# Designing an antibody Fv against 2-iminobutanoate/2-iminopropanoate deaminase

The target was 2-iminobutanoate/2-iminopropanoate deaminase.

Target sequence (residues written without a prefix): MKKLLKSSKAPKAIGPYSPAIEVEGFKKIIFLSGQIPLDPETGEMVGVDIKEQAKRVLLNIQALLEEINLSLENVVKNTVFLTNLQDFSDFNEVYKEFFKEIYPARTTIEVKGLPRGSLIEIESIAVEF

Starting Fv (heavy chain H:, light chain L:, each numbered sequentially): VH: QVQLQESGPGLVAPSQSLSITCTVSGFELILYLINWVRQPPGKGLEWLGMIFGLGKTNYNSALKSRLSISKDNSKSQVFLKMNSLHTDDTARYYCARRLREGRDYWGQGTTLTVSS VL: DIVLTQSPASLSASVGETVTITCRASGNLNNFVAWYQQKQGKSPQLLVYYTSRLVDGVPSRFSGSGSGTQYSLKINSLQPDDFGSYYCQHYDNQLWTFGGGTKLEIK

Predicted complex (target, then binder):
């Protein structure tokens, strides 16, 4: 199962992430390609701001997992790429709607650009138990 | 607070069709899996099927030919439909949401009686 | 399809006694077993998931155990509120299966 790993000798989480996630007793590991906010039917970019784009990205991740009877609860690691860290707070607001405790481990970084001019890309790792 | 509530016709004749609505509140339906379970009077629990946030469904194989589960995320509603009713379909019907935190939420159920 | 055989079907016990309910499966459940309590006229309530993990707020006198094809729920020092029906459940990525139930009645 997925377990929160923390230490009194390391910083506590200050957001919707776990300092580490320990995984044991699993059947499969699923590596998802980075998702950008493309509409699954039209293939076009969706959303004019970070909140709309983040929602579309997270729904795309959810759709891939549901294909194999998994959910966002199975995500153990997210790598988040933003083109502007000023969007971080608004991104977190949407992220908290999709993920609940125990949160995946998370890295968030600013990049110079993303495919199709996206504001956000998220790469996920999930585990089937 | 999370709530689920079932509503249905109460009494239906054999061979007709059933439609039960599960109305949810306190959470975004699109993010959660919903299950349907029934319980005949004085008997045990029987799983009917599930619907995922984006609409994928899995059904109890014994009932699959008669069942349809659908949802409207914008109305926070999940629908159970069953065709060709028998008196054996008399039961209390529940919708339920299961959380990863090891806590699930059930509606109070709605009773269907199939009788002529 | 997995079949769950729950035993006993009914059980009479006194307050303060310890009881054990068993659930046997037709195939390996890989510890994906839950236990529900249902009071008369009420919805089922989850007590235990993943064999032995107690839901928050469930008294520690409840415990789950098992592996493979055999699982059990133990209730130590029965209280008046513990009388009702109990169901084991196997859950996986595609379907749920319930055991036939155990009625726990006051002696």
């Amino acid at each position: 199962m997925k377990k929160l790993l923390k230490s009194s000798k390391a910083p506590k989480a200050i957001g919707p992430y776990s300092p580490a996630i320990e995984v044991e007793g699993f059947k499969k590991i699923i590596f998802l390609s980075g998702q950008i906010p493309l509409d699954p039917e039209t293939g076009e970019m969706v959303g004019v701001d970070i909140k709309e784009q983040a929602k579309r990205v997270l729904l795309n991740i959810q759709a891939l997992l549901e294909e194999i009877n998994l959910s966002l609860e199975n995500v153990v690691k997210n790598t988040v790429f933003l083109t502007n860290l000023q969007d971080f707070s608004d991104f977190n607001e949407v992220y908290k709607e999709f993920f609940k405790e125990i949160y995946p481990a998370r890295t968030t970084i600013e990049v110079k650009g993303l495919p199709r001019g996206s504001l956000i890309e998220i790469e996920s790792i999930a585990v089937e138990f | 607070q999370v709530q689920l509530q079932e509503s249905g016709p109460g009494l239906v004749a054999p061979s007709q069709s059933l439609s039960i609505t599960c109305t949810v509140s306190g959470f975004e339906l699109i993010l959660y899996l919903i299950n349907w379970v029934r319980q005949p009077p004085g008997k045990g629990l029987e799983w009917l099927g599930m619907i995922f946030g984006l609409g994928k469904t899995n059904y109890n194989s014994a009932l699959k030919s008669r069942l349809s589960i659908s949802k409207d995320n914008s109305k926070s509603q999940v629908f159970l439909k069953m065709n060709s009713l028998h008196t054996d379909d008399t039961a209390r019907y529940y919708c339920a949401r299961r959380l990863r935190e090891g806590r699930d939420y059930w509606g109070q159920g709605t009773t269907l009686t199939v009788s002529s | 399809d997995i079949v769950l055989t729950q035993s006993p079907a009914s059980l009479s016990a006194s307050v303060g006694e310890t009881v054990t309910i068993t659930c046997r499966a037709s195939g390996n459940l890989n510890n994906f077993v839950a236990w529900y309590q249902q009071k008369q006229g009420k919805s089922p309530q989850l007590l235990v998931y993943y064999t032995s993990r107690l839901v928050d707020g469930v008294p520690s006198r409840f415990s789950g155990s098992g592996s493979g094809t055999q699982y059990s729920l133990k209730i130590n020092s029965l209280q008046p509120d513990d009388f009702g029906s109990y169901y084991c459940q196997h859950y996986d990525n595609q379907l749920w299966t319930f055991g036939g139930g155990t009625k726990l009645e006051i002696k």

All structures were computed, as was every verdict on whether a swap strengthened, weakened or preserved binding; nothing was measured.

## 1. H:F52L

Taken on its own, H:F52L appeared to be binding-neutral in the prediction, so the starting design remained the running best. In CDR-H2, the phenylalanine had lain against E66, on a target helix, and the nearby loop residue N69. Leucine reached only E66, and H:K56 lost its hydrogen bond to the E66 backbone. A smaller hydrophobic side chain seemed adequate here, though it offered no advantage.

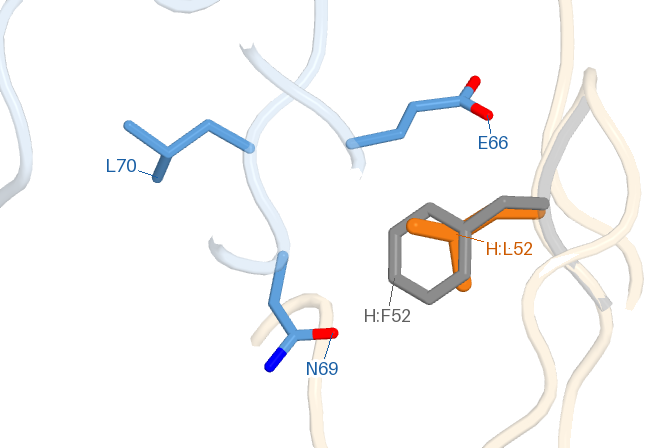
H:F52L beside target E66, N69 and L70, with the old side chain in gray, the new one in orange and target residues in blue. In every panel, a dashed line is a polar contact in that particular model; the description keeps to bonds found in a majority of the models.

## 2. L:F32N

The L:F32N swap was predicted to stabilize the complex, and the mutant became the running best. The CDR-L1 phenylalanine had rested on F129, the last residue of the target sequence, whereas asparagine hydrogen-bonded to that residue's backbone. Alongside this, L:N30 settled against K27 and L:N93 against L70. A small amide that could satisfy a backbone polar group apparently suited this spot better than a bulky ring.

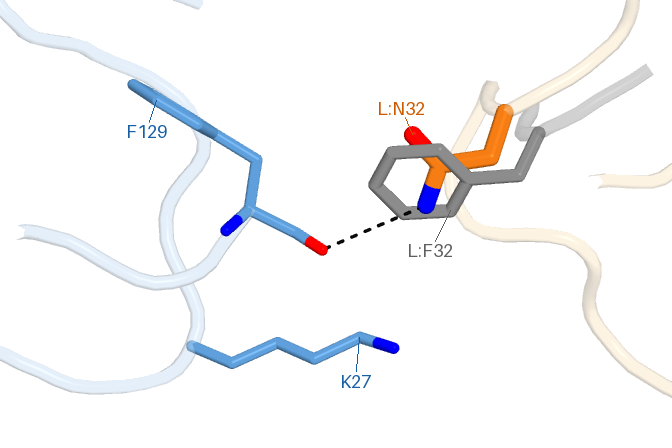
L:F32N with target K27 and F129.

## 3. L:N93G

My read on L:N93G was a probable gain in predicted affinity, and it was carried forward. The CDR-L3 asparagine had leaned on N69 and L70, while glycine only grazed N69. Less contact gave a better result, so the contacts alone did not explain it. Glycine may have allowed a more comfortable loop conformation, or spared a polar side chain from being partly buried.

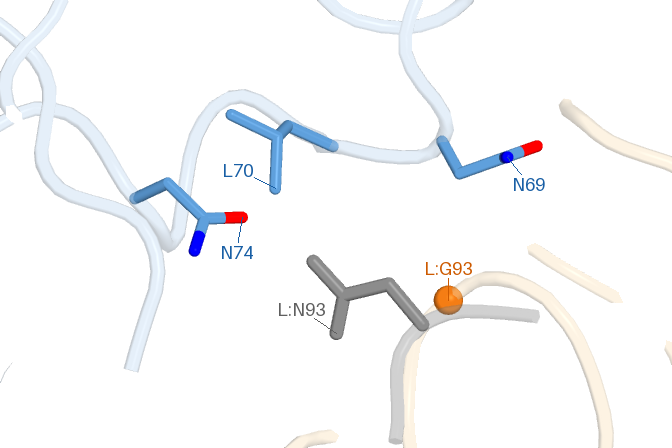
L:N93G with target N69, L70 and N74.

## 4. L:N30I

The L:N30I mutant was expected to bind far less avidly than the running best and was dropped. Asparagine in CDR-L1 had sat against K27, but isoleucine merely brushed K27 and F129. The changes spread further: L:N32 lost its hydrogen bond to F129, L:Y50 came off M1, and the H:R100 backbone let go of E73. I suspect that a branched, hydrophobic side chain fitted poorly beside the lysine and shifted this whole side of the interface.

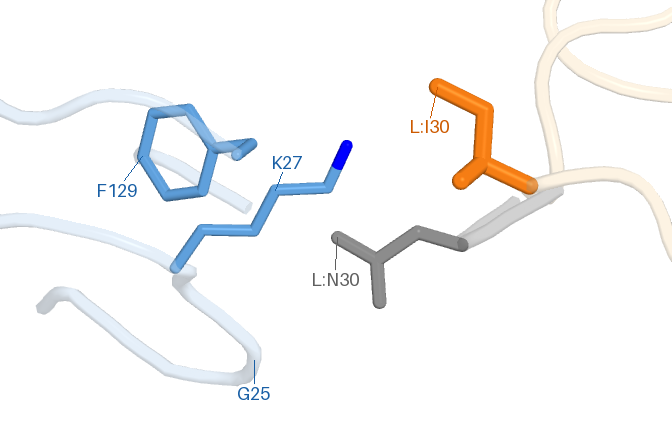
L:N30I with target G25, K27 and F129.

## 5. H:L31A

By itself, H:L31A appeared to disfavor binding strongly in the calculation, and the leucine stayed. This CDR-H1 position touched the helical residue F98 both before and after the swap, so no lost partner accounted for the penalty. The likeliest explanation was the extent of the contact: leucine can cover much of an aromatic ring, whereas alanine's methyl group buries very little.

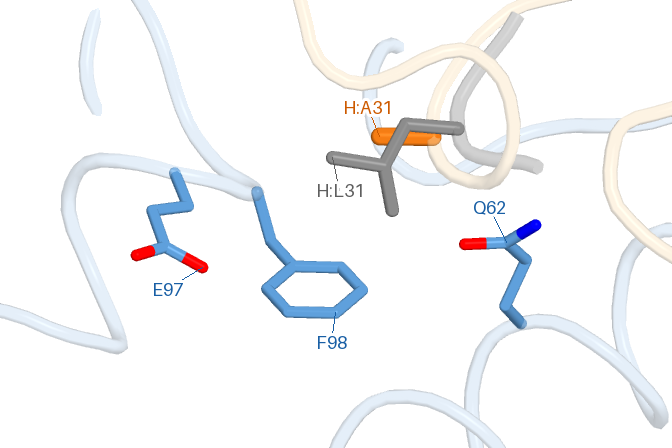
H:L31A with target Q62, E97 and F98.

## 6. L:N32V

The computed outcome of L:N32V was a less stable complex, so asparagine was retained. Valine could not make the side-chain hydrogen bond to the F129 backbone and found no lasting partner. The H:R100 backbone also lost its bond to E73. New contacts formed, with H:R100 bonding to the F98 backbone, H:E101 meeting K100 and the L:G93 backbone bonding to N69, but they did not compensate. With both phenylalanine and valine faring worse than asparagine, the polar link to F129 looked like the valuable feature.

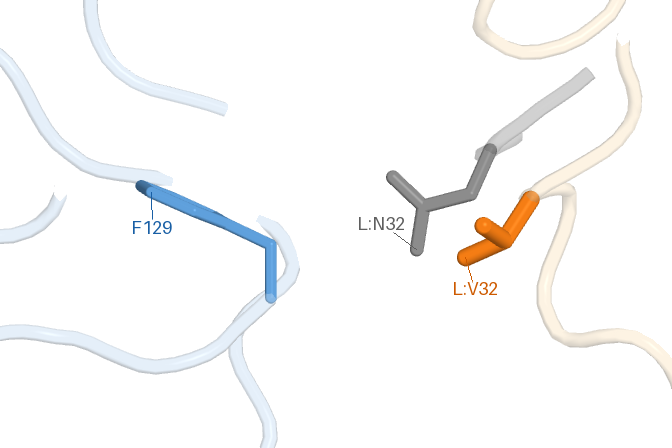
L:N32V with target F129.

## 7. H:F52L and H:R100L

I read H:F52L with H:R100L as a probable loss in modelled affinity, and neither was kept. H:L52 touched E66 and N69, as the phenylalanine had. In CDR-H3, H:L100 preserved the arginine's packing and backbone hydrogen bond with E73 and also reached N74, while L:Y50 gained a bond to the G25 backbone. Nothing in these contacts explained the decline. The earlier neutrality of H:F52L cast some suspicion on H:R100L, but that swap was not tested alone.

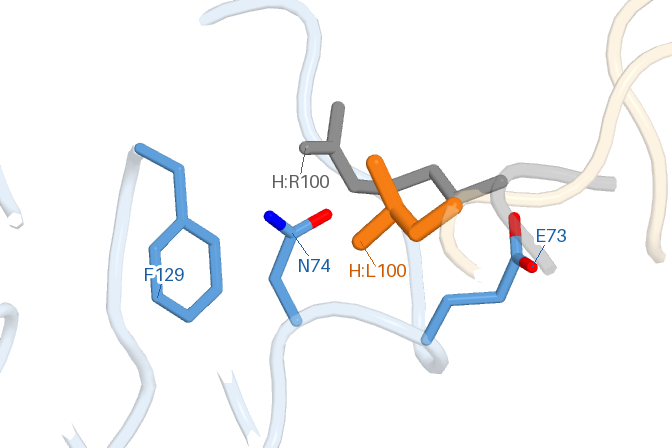
H:R100L with target E73, N74 and F129.

## 8. H:I30L

The H:I30L mutant was predicted to bind much as the running best did, and it was not adopted. In the running best, this CDR-H1 isoleucine held the target only through a backbone hydrogen bond to Q62. Leucine kept that bond and added contact with L59 on the same helix. Rearranging an aliphatic side chain of the same size was apparently too little to matter.

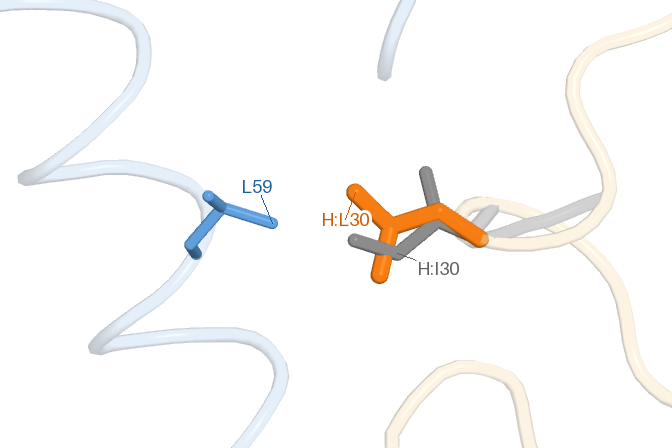
H:I30L with target L59.

## 9. H:I30Y and H:R100M

Together, H:I30Y and H:R100M appeared to favor binding in the prediction, and this mutant became the running best. Tyrosine kept the backbone bond to Q62 and lay across both L59 and F98, extending the hydrophobic contact beside H:L31. Methionine preserved the arginine's interactions with E73 and also reached N74 and F129, and L:Y50 bonded to the G25 backbone.

Both swaps made chemical sense, with a broad ring covering a hydrophobic patch and a flexible side chain reaching F129, which leucine had not done. Because they arrived together, however, neither could be given the credit.

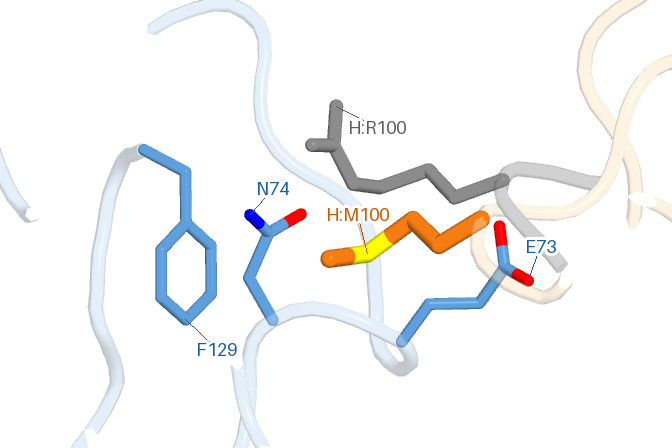
H:R100M with target E73, N74 and F129.

## 10. H:E101Y

The H:E101Y swap left the predicted stability of the complex essentially unchanged and was not carried forward. The CDR-H3 glutamate had touched I102 while sitting close to the like charge of E73. Tyrosine removed that pairing, kept I102, reached M1 and K2, and hydrogen-bonded to the K2 backbone. Elsewhere, H:Y30 picked up K55, but L:Y50 lost its bond to G25. Gains and losses may have cancelled, or the repulsion may never have cost much.

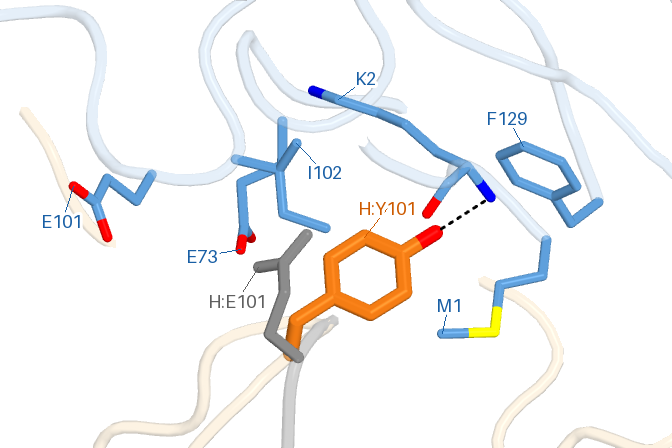
H:E101Y with target M1, K2, E73, E101, I102 and F129.

## 11. H:L33R and H:F52L

My reading of H:L33R with H:F52L was probably no real difference in computed affinity, so the running best stood. The CDR-H1 leucine had made no consistent contact with the target, whereas arginine reached the N69 backbone with a hydrogen bond. H:L52 maintained the contacts with E66 and N69. The new bond may only have repaid the cost of desolvating and ordering a long, charged side chain.

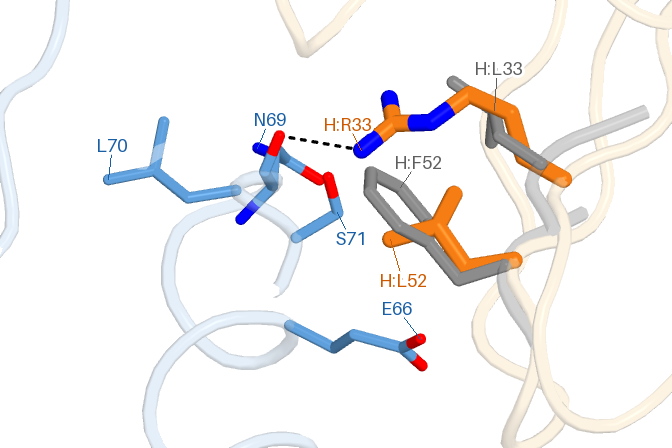
H:F52L and H:L33R with target E66, N69, L70 and S71.

## 12. H:F52L and L:R53N

The mutant combining H:F52L and L:R53N was expected to bind less avidly than the running best and was set aside. H:L52 held E66 but slipped off N69. In CDR-L2, the arginine had lain against M1, and the shorter asparagine made no stable contact. Since H:F52L had been tolerated alone, the lost reach to M1 was a plausible cause, although the effects could not be separated in this background.

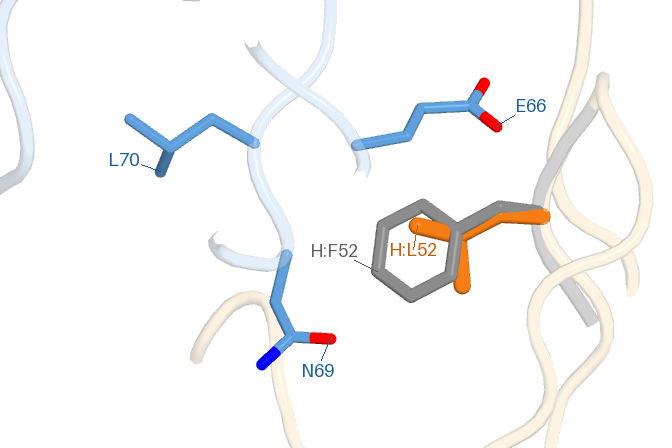
H:F52L with target E66, N69 and L70.

## 13. H:F52Y and H:L54S

As a pair, H:F52Y and H:L54S appeared to disfavor binding in the model, and both were discarded. Tyrosine kept the contacts with E66 and N69 and added a hydrogen bond to the N69 backbone. Also in CDR-H2, serine retained the backbone bond to E66 and added one from its hydroxyl, but gave up the leucine's packing across Q62, A63 and E66.

Elsewhere, H:Y30 met K55 and H:K56 leaned on E67, while H:M100 left N74 and L:Y50 lost its bond to G25. The added hydrogen bonds may have been a poor trade for leucine's coverage of the helix, though neither swap was isolated.

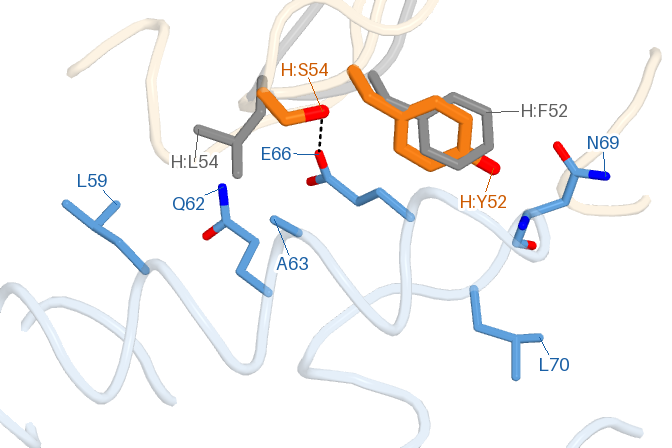
H:L54S and H:F52Y with target L59, Q62, A63, E66, N69 and L70.

## 14. H:Y30N and L:Y50D

Combining H:Y30N with L:Y50D was predicted to destabilize the complex severely, and the running best was kept. H:N30 preserved the backbone bond to Q62 but no longer covered L59 or F98. In CDR-L2, L:D50 lost the tyrosine's bond to the G25 backbone and scarcely reached M1. Each swap put a short polar group where a ring had met hydrophobic surface, so either or both could have caused the loss.

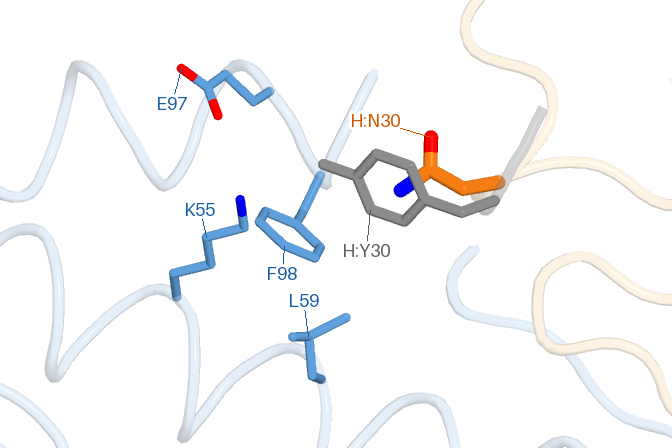
H:Y30N with target K55, L59, E97 and F98.

## The final design and what the predictions favor

The best design overall was mutant 9, carrying L:F32N, L:N93G, H:I30Y and H:R100M. It was predicted to bind far better than the starting Fv, with a confidently modelled interface.

Final sequence: VH: QVQLQESGPGLVAPSQSLSITCTVSGFELYLYLINWVRQPPGKGLEWLGMIFGLGKTNYNSALKSRLSISKDNSKSQVFLKMNSLHTDDTARYYCARRLMEGRDYWGQGTTLTVSS VL: DIVLTQSPASLSASVGETVTITCRASGNLNNNVAWYQQKQGKSPQLLVYYTSRLVDGVPSRFSGSGSGTQYSLKINSLQPDDFGSYYCQHYDGQLWTFGGGTKLEIK

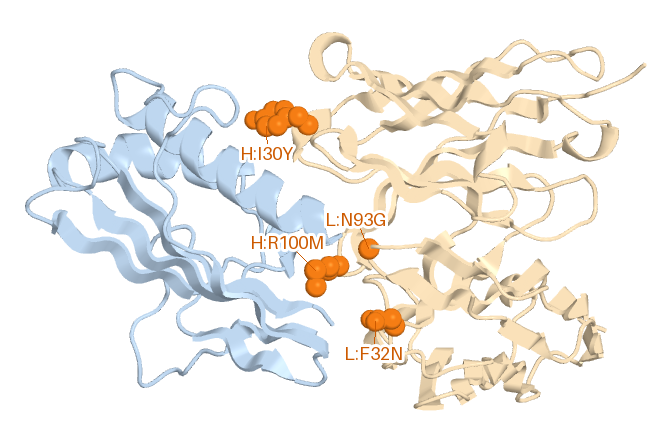
The whole final complex, with the target in pale blue, the binder in pale orange and side chains that differ from the start as orange spheres.

The predictions favored substantial hydrophobic side chains over the target's L59 and F98, most clearly H:L31, with H:Y30 alongside. The helix from Q62 to E67 and the adjoining N69 were held by packing from H:F52 and H:L54 and by hydrogen bonds from H:K56, H:N58 and the CDR-H2 backbone. Leucine could stand in for H:F52 on its own, and nearby glycine was preferred to asparagine at L:93.

Around the target's termini, the preference was for small amides, with L:N32 bonding to the F129 backbone and L:N30 beside K27. The best design also had larger side chains, L:Y50 and L:R53, against M1, and the flexible H:M100 spanning E73, N74 and F129, although those positions were only varied in pairs.

The calculations argued against trimming H:L31, placing valine or phenylalanine at L:32, or introducing isoleucine at L:30. Less directly, they discouraged short polar residues at H:30, H:54, L:50 and L:53. Extra hydrogen bonds or relief of a like-charge pairing did not reliably raise predicted affinity, and mutants that gave up hydrophobic coverage for them fared no better.